# Tuning a minibinder against a Penicillium CENP-V/GFA protein

The target is a CENP-V/GFA domain-containing protein from Penicillium, possibly just one domain of it: MTSGSCACRYITYTTSKPPTYLVNCHCTTCRKQAGAPYQTWASFSADDIRWTTKPTEWRATDTATRSFCPRCGSIITMVLDRDPMSIDVAAGTLAEGETQIPPPSRHIFLQEKASWYHLPEDGAKRWDEWAPGLS

The starting design is an 89-residue helical minibinder: GKKKHVLTKSIRAALDILLKIMQKGVDAMEEGDEEIIEIYEDPDIRLVLKARAEHAEDYLKKAIEQGNDVKEAKKYLSRLEKLMKKLGL

A model of the two together, with the target as the first chain:
Amino acid sequence: MTSGSCACRYITYTTSKPPTYLVNCHCTTCRKQAGAPYQTWASFSADDIRWTTKPTEWRATDTATRSFCPRCGSIITMVLDRDPMSIDVAAGTLAEGETQIPPPSRHIFLQEKASWYHLPEDGAKRWDEWAPGLS
Amino acid sequence: GKKKHVLTKSIRAALDILLKIMQKGVDAMEEGDEEIIEIYEDPDIRLVLKARAEHAEDYLKKAIEQGNDVKEAKKYLSRLEKLMKKLGL
């Protein structure tokens, strides 16, 4: 069981299972929303997340809905229209020291990578888009 | 409160997309399309596909348990599990 919160702790949640995987997304929307070179997402079944306070949703694109804390601005979730039974949770909101969280397995959307950021040698796979060959 | 599991229009659309992606992999294996087979054998592709398939499987089982859309949910579940077996997921 894992827990997490936004920076101000207004949004809190628990998870009944660990995340399936983590991924570093370099797409433009993720970079702009995070104010960072990429956003790390932890993937869960949508059924495994229990909210104490639900984050505020916004329709970020015609393919995805994202959420954030309305008090502190923390990025909380992303849900893709094509996979509504899964939910991505911003990995930075996960509580430290509860469950062993795996390192991100991939950098995705590198075709949109920030020009000022140099990728580390972290062992993660490097993909130009979401999942080559599955679109 | 417990989540209600129903087969809305958006859920059906997502299941159809998932099943289509999975069927493409099975067809490639049966036809010997080595370029596509290589994609579906990638461990990270398999991890993503397995996660999506398992989340869909659990959703369908809960819909059936709750008595929601049972005929249609059983049909989706049967197709999904057959494709998971053929792909080794």
């Amino acid at each position: 069981m894992t827990s997490g919160s936004c920076a101000c702790r207004y949004i809190t949640y628990t998870t009944s299972k660990p995340p399936t995987y983590l991924v570093n997304c370099h797409c433009t929307t993720c970079r702009k929303q995070a104010g960072a070179p990429y956003q790390t997402w932890a993937s869960f079944s949508a059924d495994d997340i229990r909210w104490t306070t639900k984050p505020t949703e916004w329709r970020a694109t015609d393919t995805a809905t994202r959420s954030f804390c309305p008090r502190c601005g923390s990025i909380i979730t992303m849900v893709l229209d094509r996979d509504p039974m899964s939910i991505d949770v911003a990995a930075g909101t996960l509580a430290e020291g509860e469950t062993q969280i795996p390192p991100p397995s991939r950098h995705i959307f590198l075709q949109e990578k920030a020009s000022w950021y140099h990728l580390p040698e972290d062992g993660a796979k490097r993909w130009d888009e979401w999942a080559p060959g599955l679109s | 409160g417990k989540k209600k599991h129903v087969l809305t229009k958006s859920i059906r659309a997502a299941l159809d997309i998932l099943l289509k992606i999975m069927q493409k992999g099975v067809d490639a294996m049966e036809e010997g399309d080595e370029e596509i087979i290589e994609i579906y054998e990638d461990p990270d592709i398999r991890l993503v596909l397995k996660a999506r398939a398992e989340h869909a499987e659990d959703y369908l089982k809960k819909a059936i348990e709750q008595g929601n859309d049972v005929k249609e949910a059983k049909k989706y579940l049967s197709r999904l599990e057959k494709l998971m077996k053929k792909l080794g997921l």

The binder's third helix lies across target strand residues T20, Y21, F44 and S45, reaching toward K125 and the C-terminal tail around L134. Its first helix rests on target loop residues P84 and M85, while its N-terminus meets target A46 and D47.

Nothing here is measured in the lab: all structures and binding effects are computational predictions. Each design makes substitutions in the parent, the best binder so far, and is compared with it.

## 1. A14N + K24H

This pair gives a large predicted loss. In helix 1, A14 rests on target P84; asparagine keeps that contact, reaches M85 and hydrogen-bonds to the R82 backbone. H24 gives up a faint touch on target G133, and helix 2 loses its hold on the target's tail. The new hydrogen bond may not repay the cost of confining a polar group.

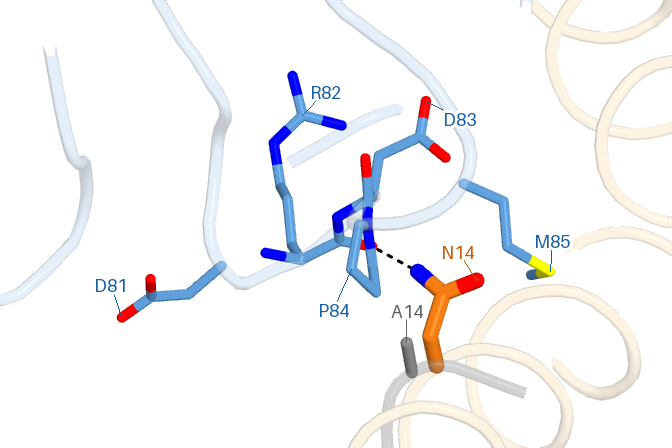
A14N beside target R82, P84 and M85, with the old side chain gray, the new one orange and target residues blue. Throughout, dashed lines are the polar contacts of just the one model drawn; only those that persist from model to model count as bonds in the text.

## 2. K3Y + I45L

Computed binding goes down. Y3 trades lysine's hydrogen bond to the target A46 backbone for one to D47. In helix 3, L45 keeps target L134 but lets go of W127 and A131. Either substitution could be responsible.

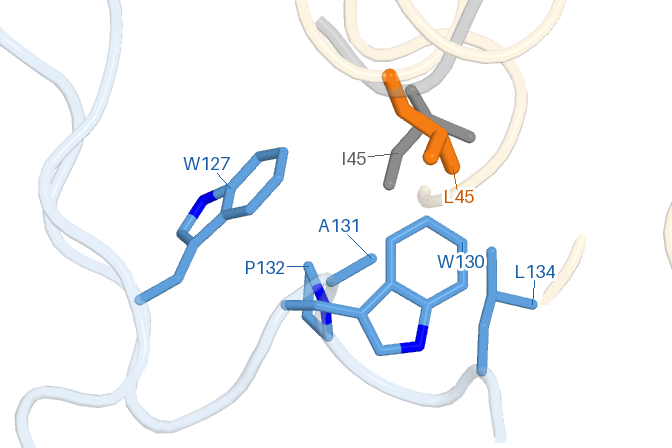
I45L near target W127, A131 and L134.

## 3. I17L + D69N + R79E + E81Q

The set is predicted to be neutral, so the parent stays. In helix 1, L17 settles against target R82, which isoleucine only grazes. The other three positions make no lasting target contact before or after.

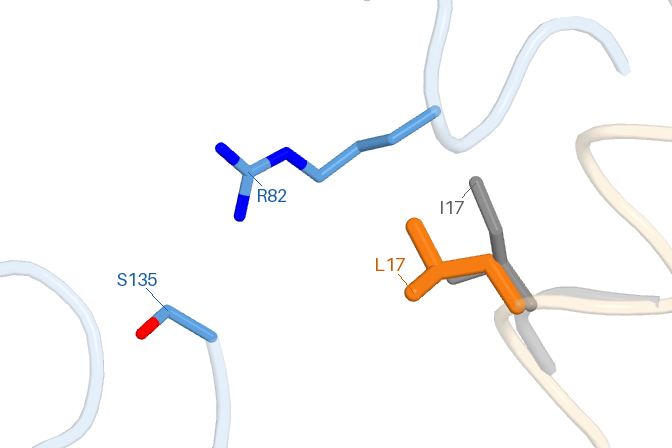
I17L beside target R82 and S135.

## 4. S10I + I39L + A51Q + K62Y

This design underperforms badly in silico. Q51 adds hydrogen bonds to target T20 and S43, L39 covers more of the tail, and I10 remains peripheral. However, Y62 forfeits the salt bridge to target D47, and binder H55 loses target F44 and the S45 backbone. Glutamine may crowd H55, one helical turn away.

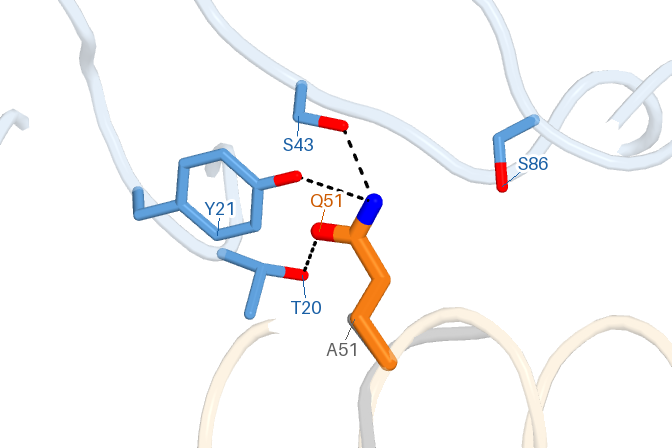
A51Q among target T20, Y21, S43 and S86.

## 5. S10R + I45T

Here there is a predicted gain, and this design becomes the parent. Where serine only brushes target P84, R10 lies against it and forms a salt bridge with D81. T45 retains only target L134, while binder D44 switches from target K125 to S105 and R106. Leucine 45 sheds the same contacts in design 2, so that shedding alone explains neither result.

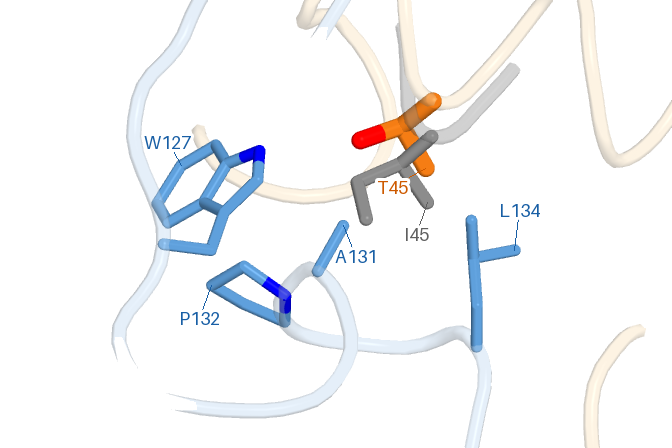
I45T near target W127, A131 and L134.

## 6. R10E + D42S

Computed binding holds steady, and the parent is kept. E10 loses the salt bridge to target D81, and S42, in the loop before helix 3, loses the one to K125. Neither seems essential, perhaps because water competes well for such charges.

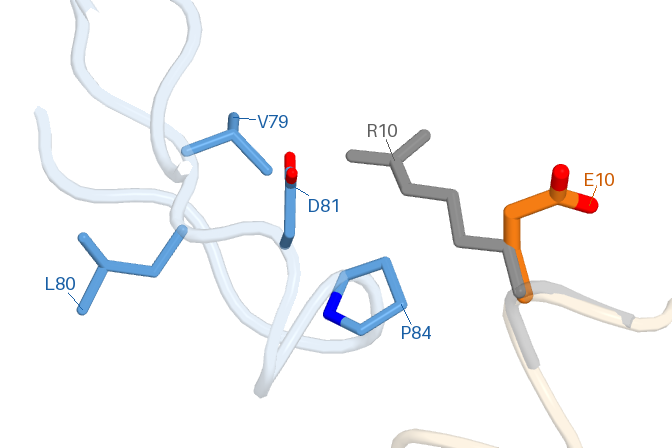
R10E beside target D81 and P84.

## 7. L15I + D44Q

These substitutions are predicted to be neutral and are not adopted. I15 sits on target M85 as leucine does. Q44, early in helix 3, keeps the hydrogen bond to target S105 without the R106 salt bridge, suggesting that this charge is dispensable too.

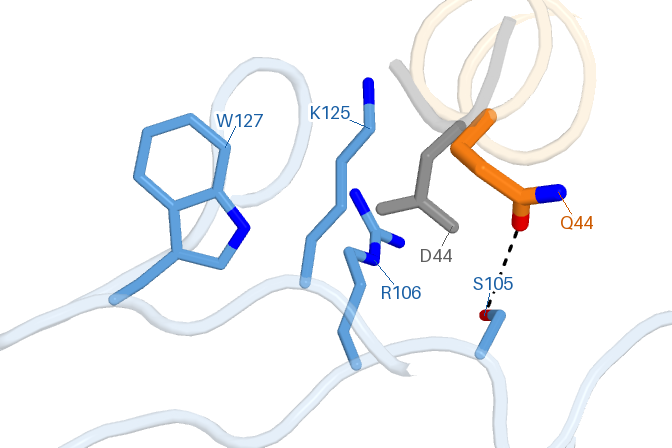
D44Q near target S105, R106 and K125.

## 8. I11P + D44G + H55D + K62Y

The combination is predicted to be strongly deleterious. No reliable binding pose emerges, so new contacts are unknown. The replaced residues engage target P84, S105 and R106, the F44–S45 strand, and D47, respectively. Proline and glycine also tend to destabilize helices, which may compound the damage.

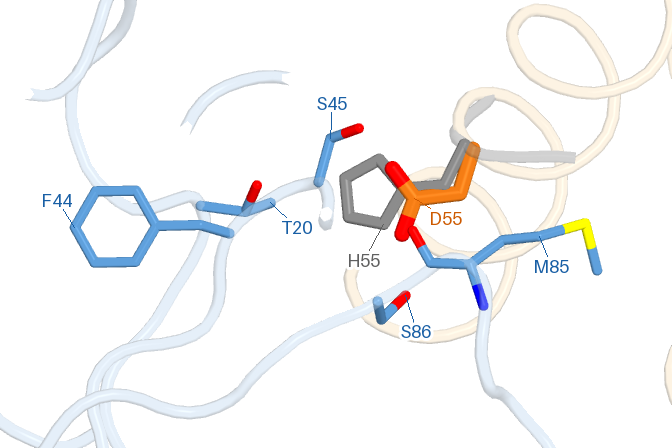
H55D laid onto the parent's pose, near target F44, S45, M85 and S86.

## 9. I17Q + R52Y

A much weaker binder is expected. Q17 mostly slips off target R82. In helix 3, Y52 contacts target D83 and W130 but loses arginine's salt bridge to D83 and hydrogen bond to the L134 backbone. An uncharged ring is probably a poor match here, although Q17 may share the blame.

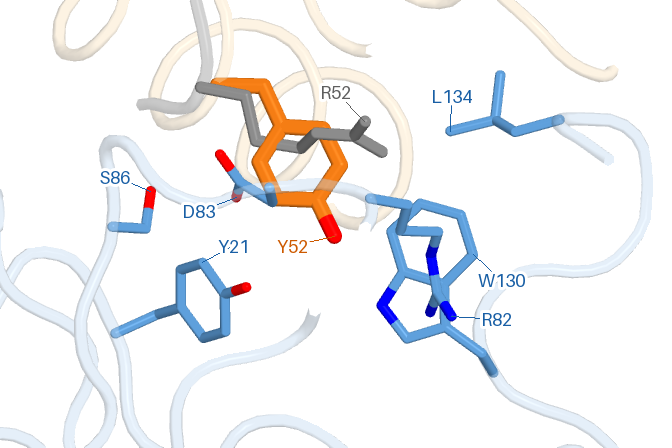
R52Y among target R82, D83, W130 and L134.

## 10. H55R + K71E

This design outperforms the parent in silico and replaces it. Histidine hydrogen-bonds to target S86 and the S45 backbone. Arginine keeps S86 and still lies on F44 and S45, but now bonds to T20 and to both the side chain and backbone of S43. Its reach and multiple donors likely suit this hydroxyl-rich patch. Position 71 stays off the interface, though its contribution is not tested separately.

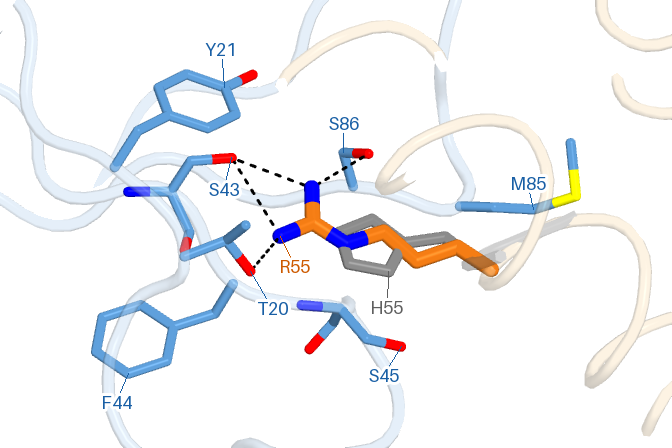
H55R among target T20, S43, F44, S45 and S86.

## 11. D42Y + Y59W

There is no clear predicted change, so the parent stands. Y42 exchanges the target K125 salt bridge for packing against W127 and P132. In helix 3, W59 covers target M85 just as tyrosine does, with no evident reward for the larger ring.

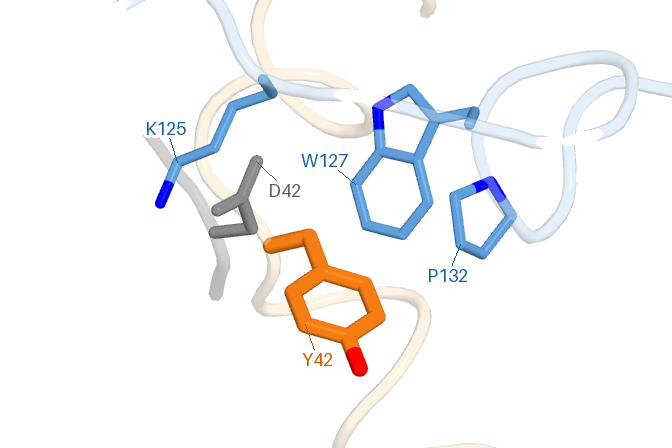
D42Y near target K125, W127 and P132.

## 12. L49S + K62R

Computed binding is about level, and neither substitution is kept. R62 preserves the salt bridge to target D47. Target L134 changes partners, leaving binder T45 and V48 for S49 and helix 1, which suggests an adaptable tail.

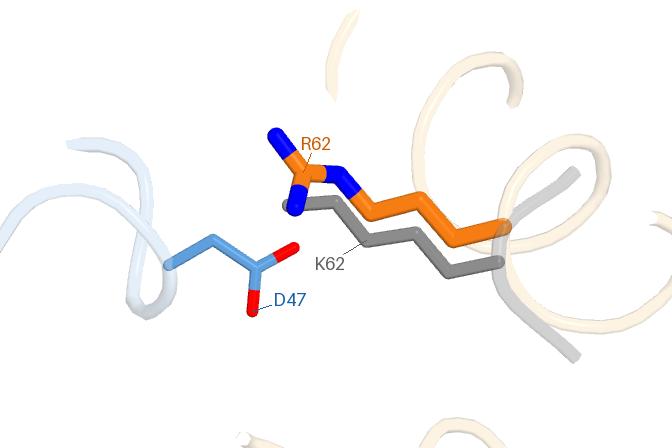
K62R beside target D47.

## 13. I21M + A51L + Y59S + K62I

The result is a large predicted loss. M21 gains target W130 and L134, and L51 adds Y21 to its T20 contact. But S59 offers target M85 a much smaller surface, and I62 cannot pair with D47. As in design 4, enlarging position 51 coincides with removing the charge at 62, so their effects cannot be separated.

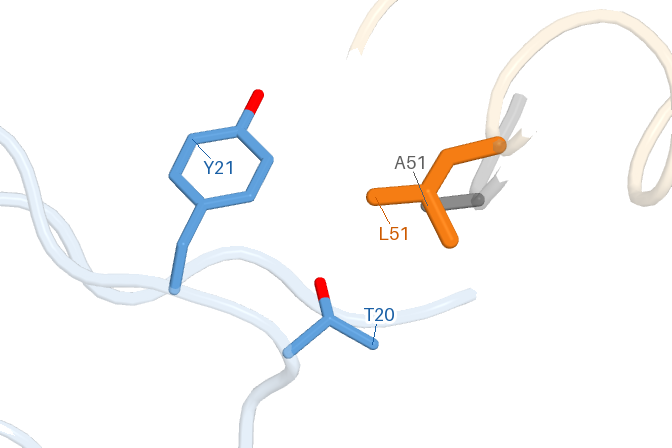
A51L against target T20 and Y21.

## 14. R10Y + R55Q

Computed binding drops sharply. Y10 loses the target D81 salt bridge and only skims P84. Q55 retains contact with target S45 but none of arginine's hydrogen bonds. Since design 6 tolerates losing R10, position 55 is the likelier cause.

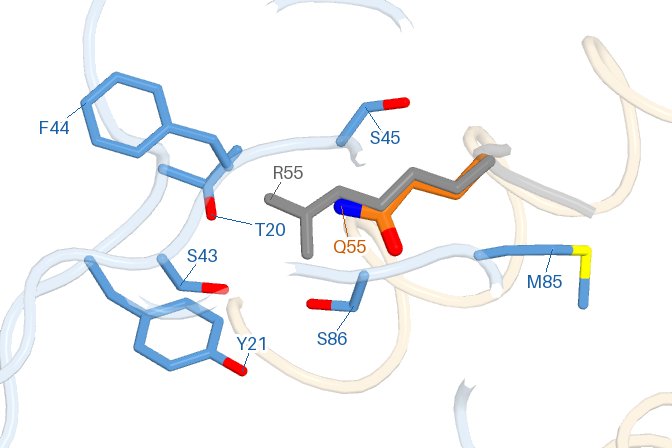
R55Q near target T20, S43, S45 and S86.

## 15. K3R + I17L + M22A + V48R

This is expected to be a stronger binder, and it becomes the parent. R3 keeps the target A46 backbone bond, adding one to I49 and a salt bridge with D47. In helix 3, R48 retains valine's packing on target Y21 and L134 and extends to R106, despite their like charges. L17 stays on target R82, and position 22 remains out of contact. The two arginines are plausible contributors, but neither is isolated.

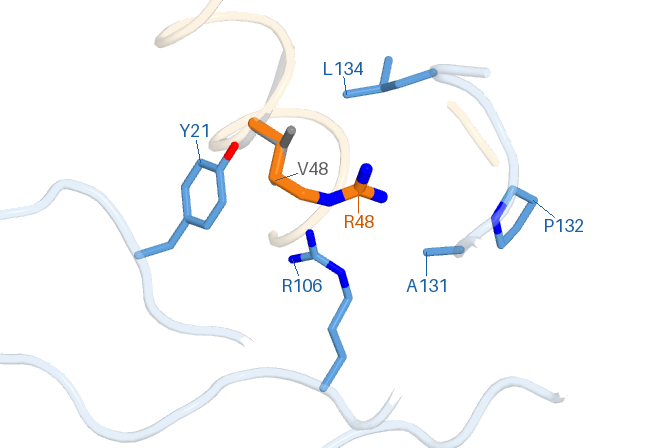
V48R among target Y21, R106 and L134.

## 16. L15Y + R48H + A51K + R55Q

In silico, this design underperforms by a wide margin. It has no dependable pose from which to read contacts. It enlarges the residues facing target M85 and T20 and removes the arginines facing Y21 and S43. Losing R55 again is a reasonable suspect.

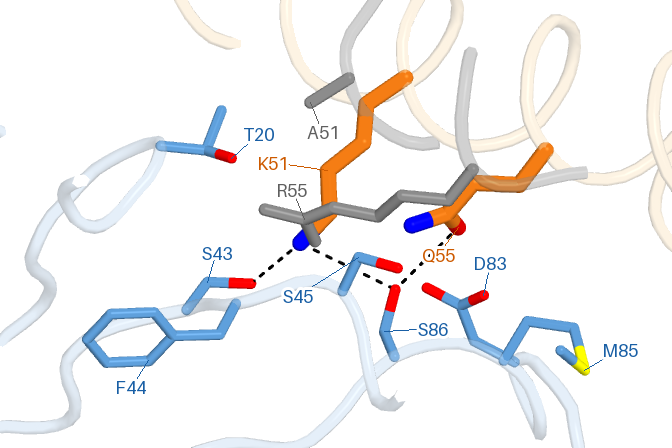
R55Q and A51K near target T20, S43, F44 and S45.

## 17. L17D + A56I

The pair is predicted to be highly deleterious. D17 hardly reaches target R82 despite its opposite charge, whereas leucine packs against it. I56 still meets target M85, but binder L15 loses that residue and A51 loses target T20. The bulkier isoleucine may wedge the surfaces apart.

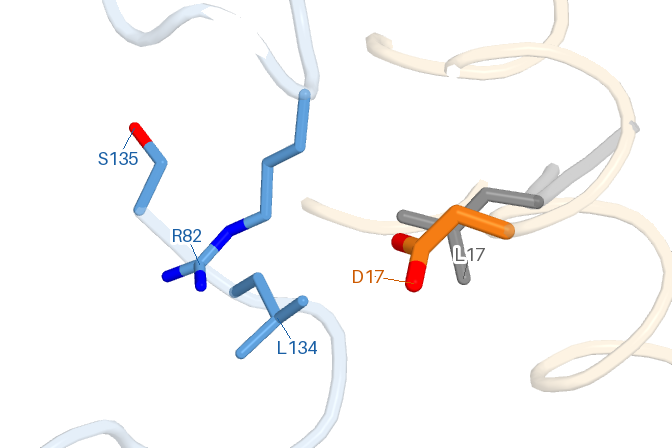
L17D near target R82 and L134.

## What the target wants

The best design is number 15, with a large predicted gain over the start. It carries K3R + S10R + I17L + M22A + I45T + V48R + H55R + K71E.

Its sequence is: GKRKHVLTKRIRAALDLLLKIAQKGVDAMEEGDEEIIEIYEDPDTRLRLKARAERAEDYLKKAIEQGNDVEEAKKYLSRLEKLMKKLGL

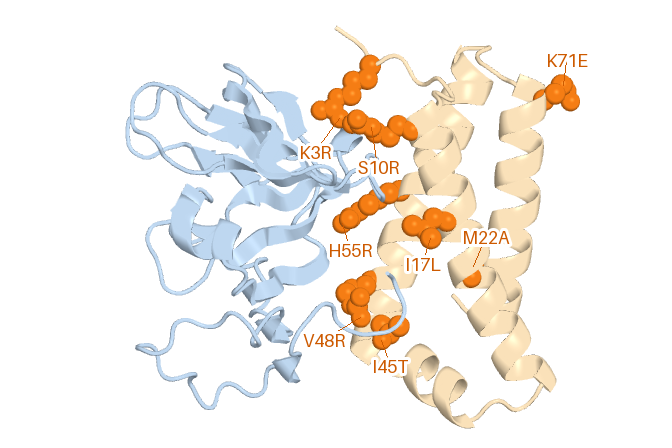
The final complex, with the target pale blue, the binder pale orange and side chains that differ from the start as orange spheres.

The predictions favor a long hydrogen-bond donor at binder position 55, where arginine engages target T20, S43 and S86. They also favor positive residues at 3 and 62 around target D47, arginine at 52 against D83, and arginine at 48 along Y21 and L134.

Around target P84 and M85, the preferred surface is largely nonpolar: binder I11, L15 and an aromatic at 59, with L17 against target R82. Small alanines at 14, 51 and 56 appear to allow a close fit. Salt bridges from binder positions 10, 42 and 44 look negotiable; even the final R10 rests on target P84 without its bridge to D81.

Most substitutions are tested together, so these preferences remain inferences. The predictions argue against enlarging those alanines, making position 17 polar, removing the charge at 52 or 62, shortening R55, or putting helix breakers in the interface.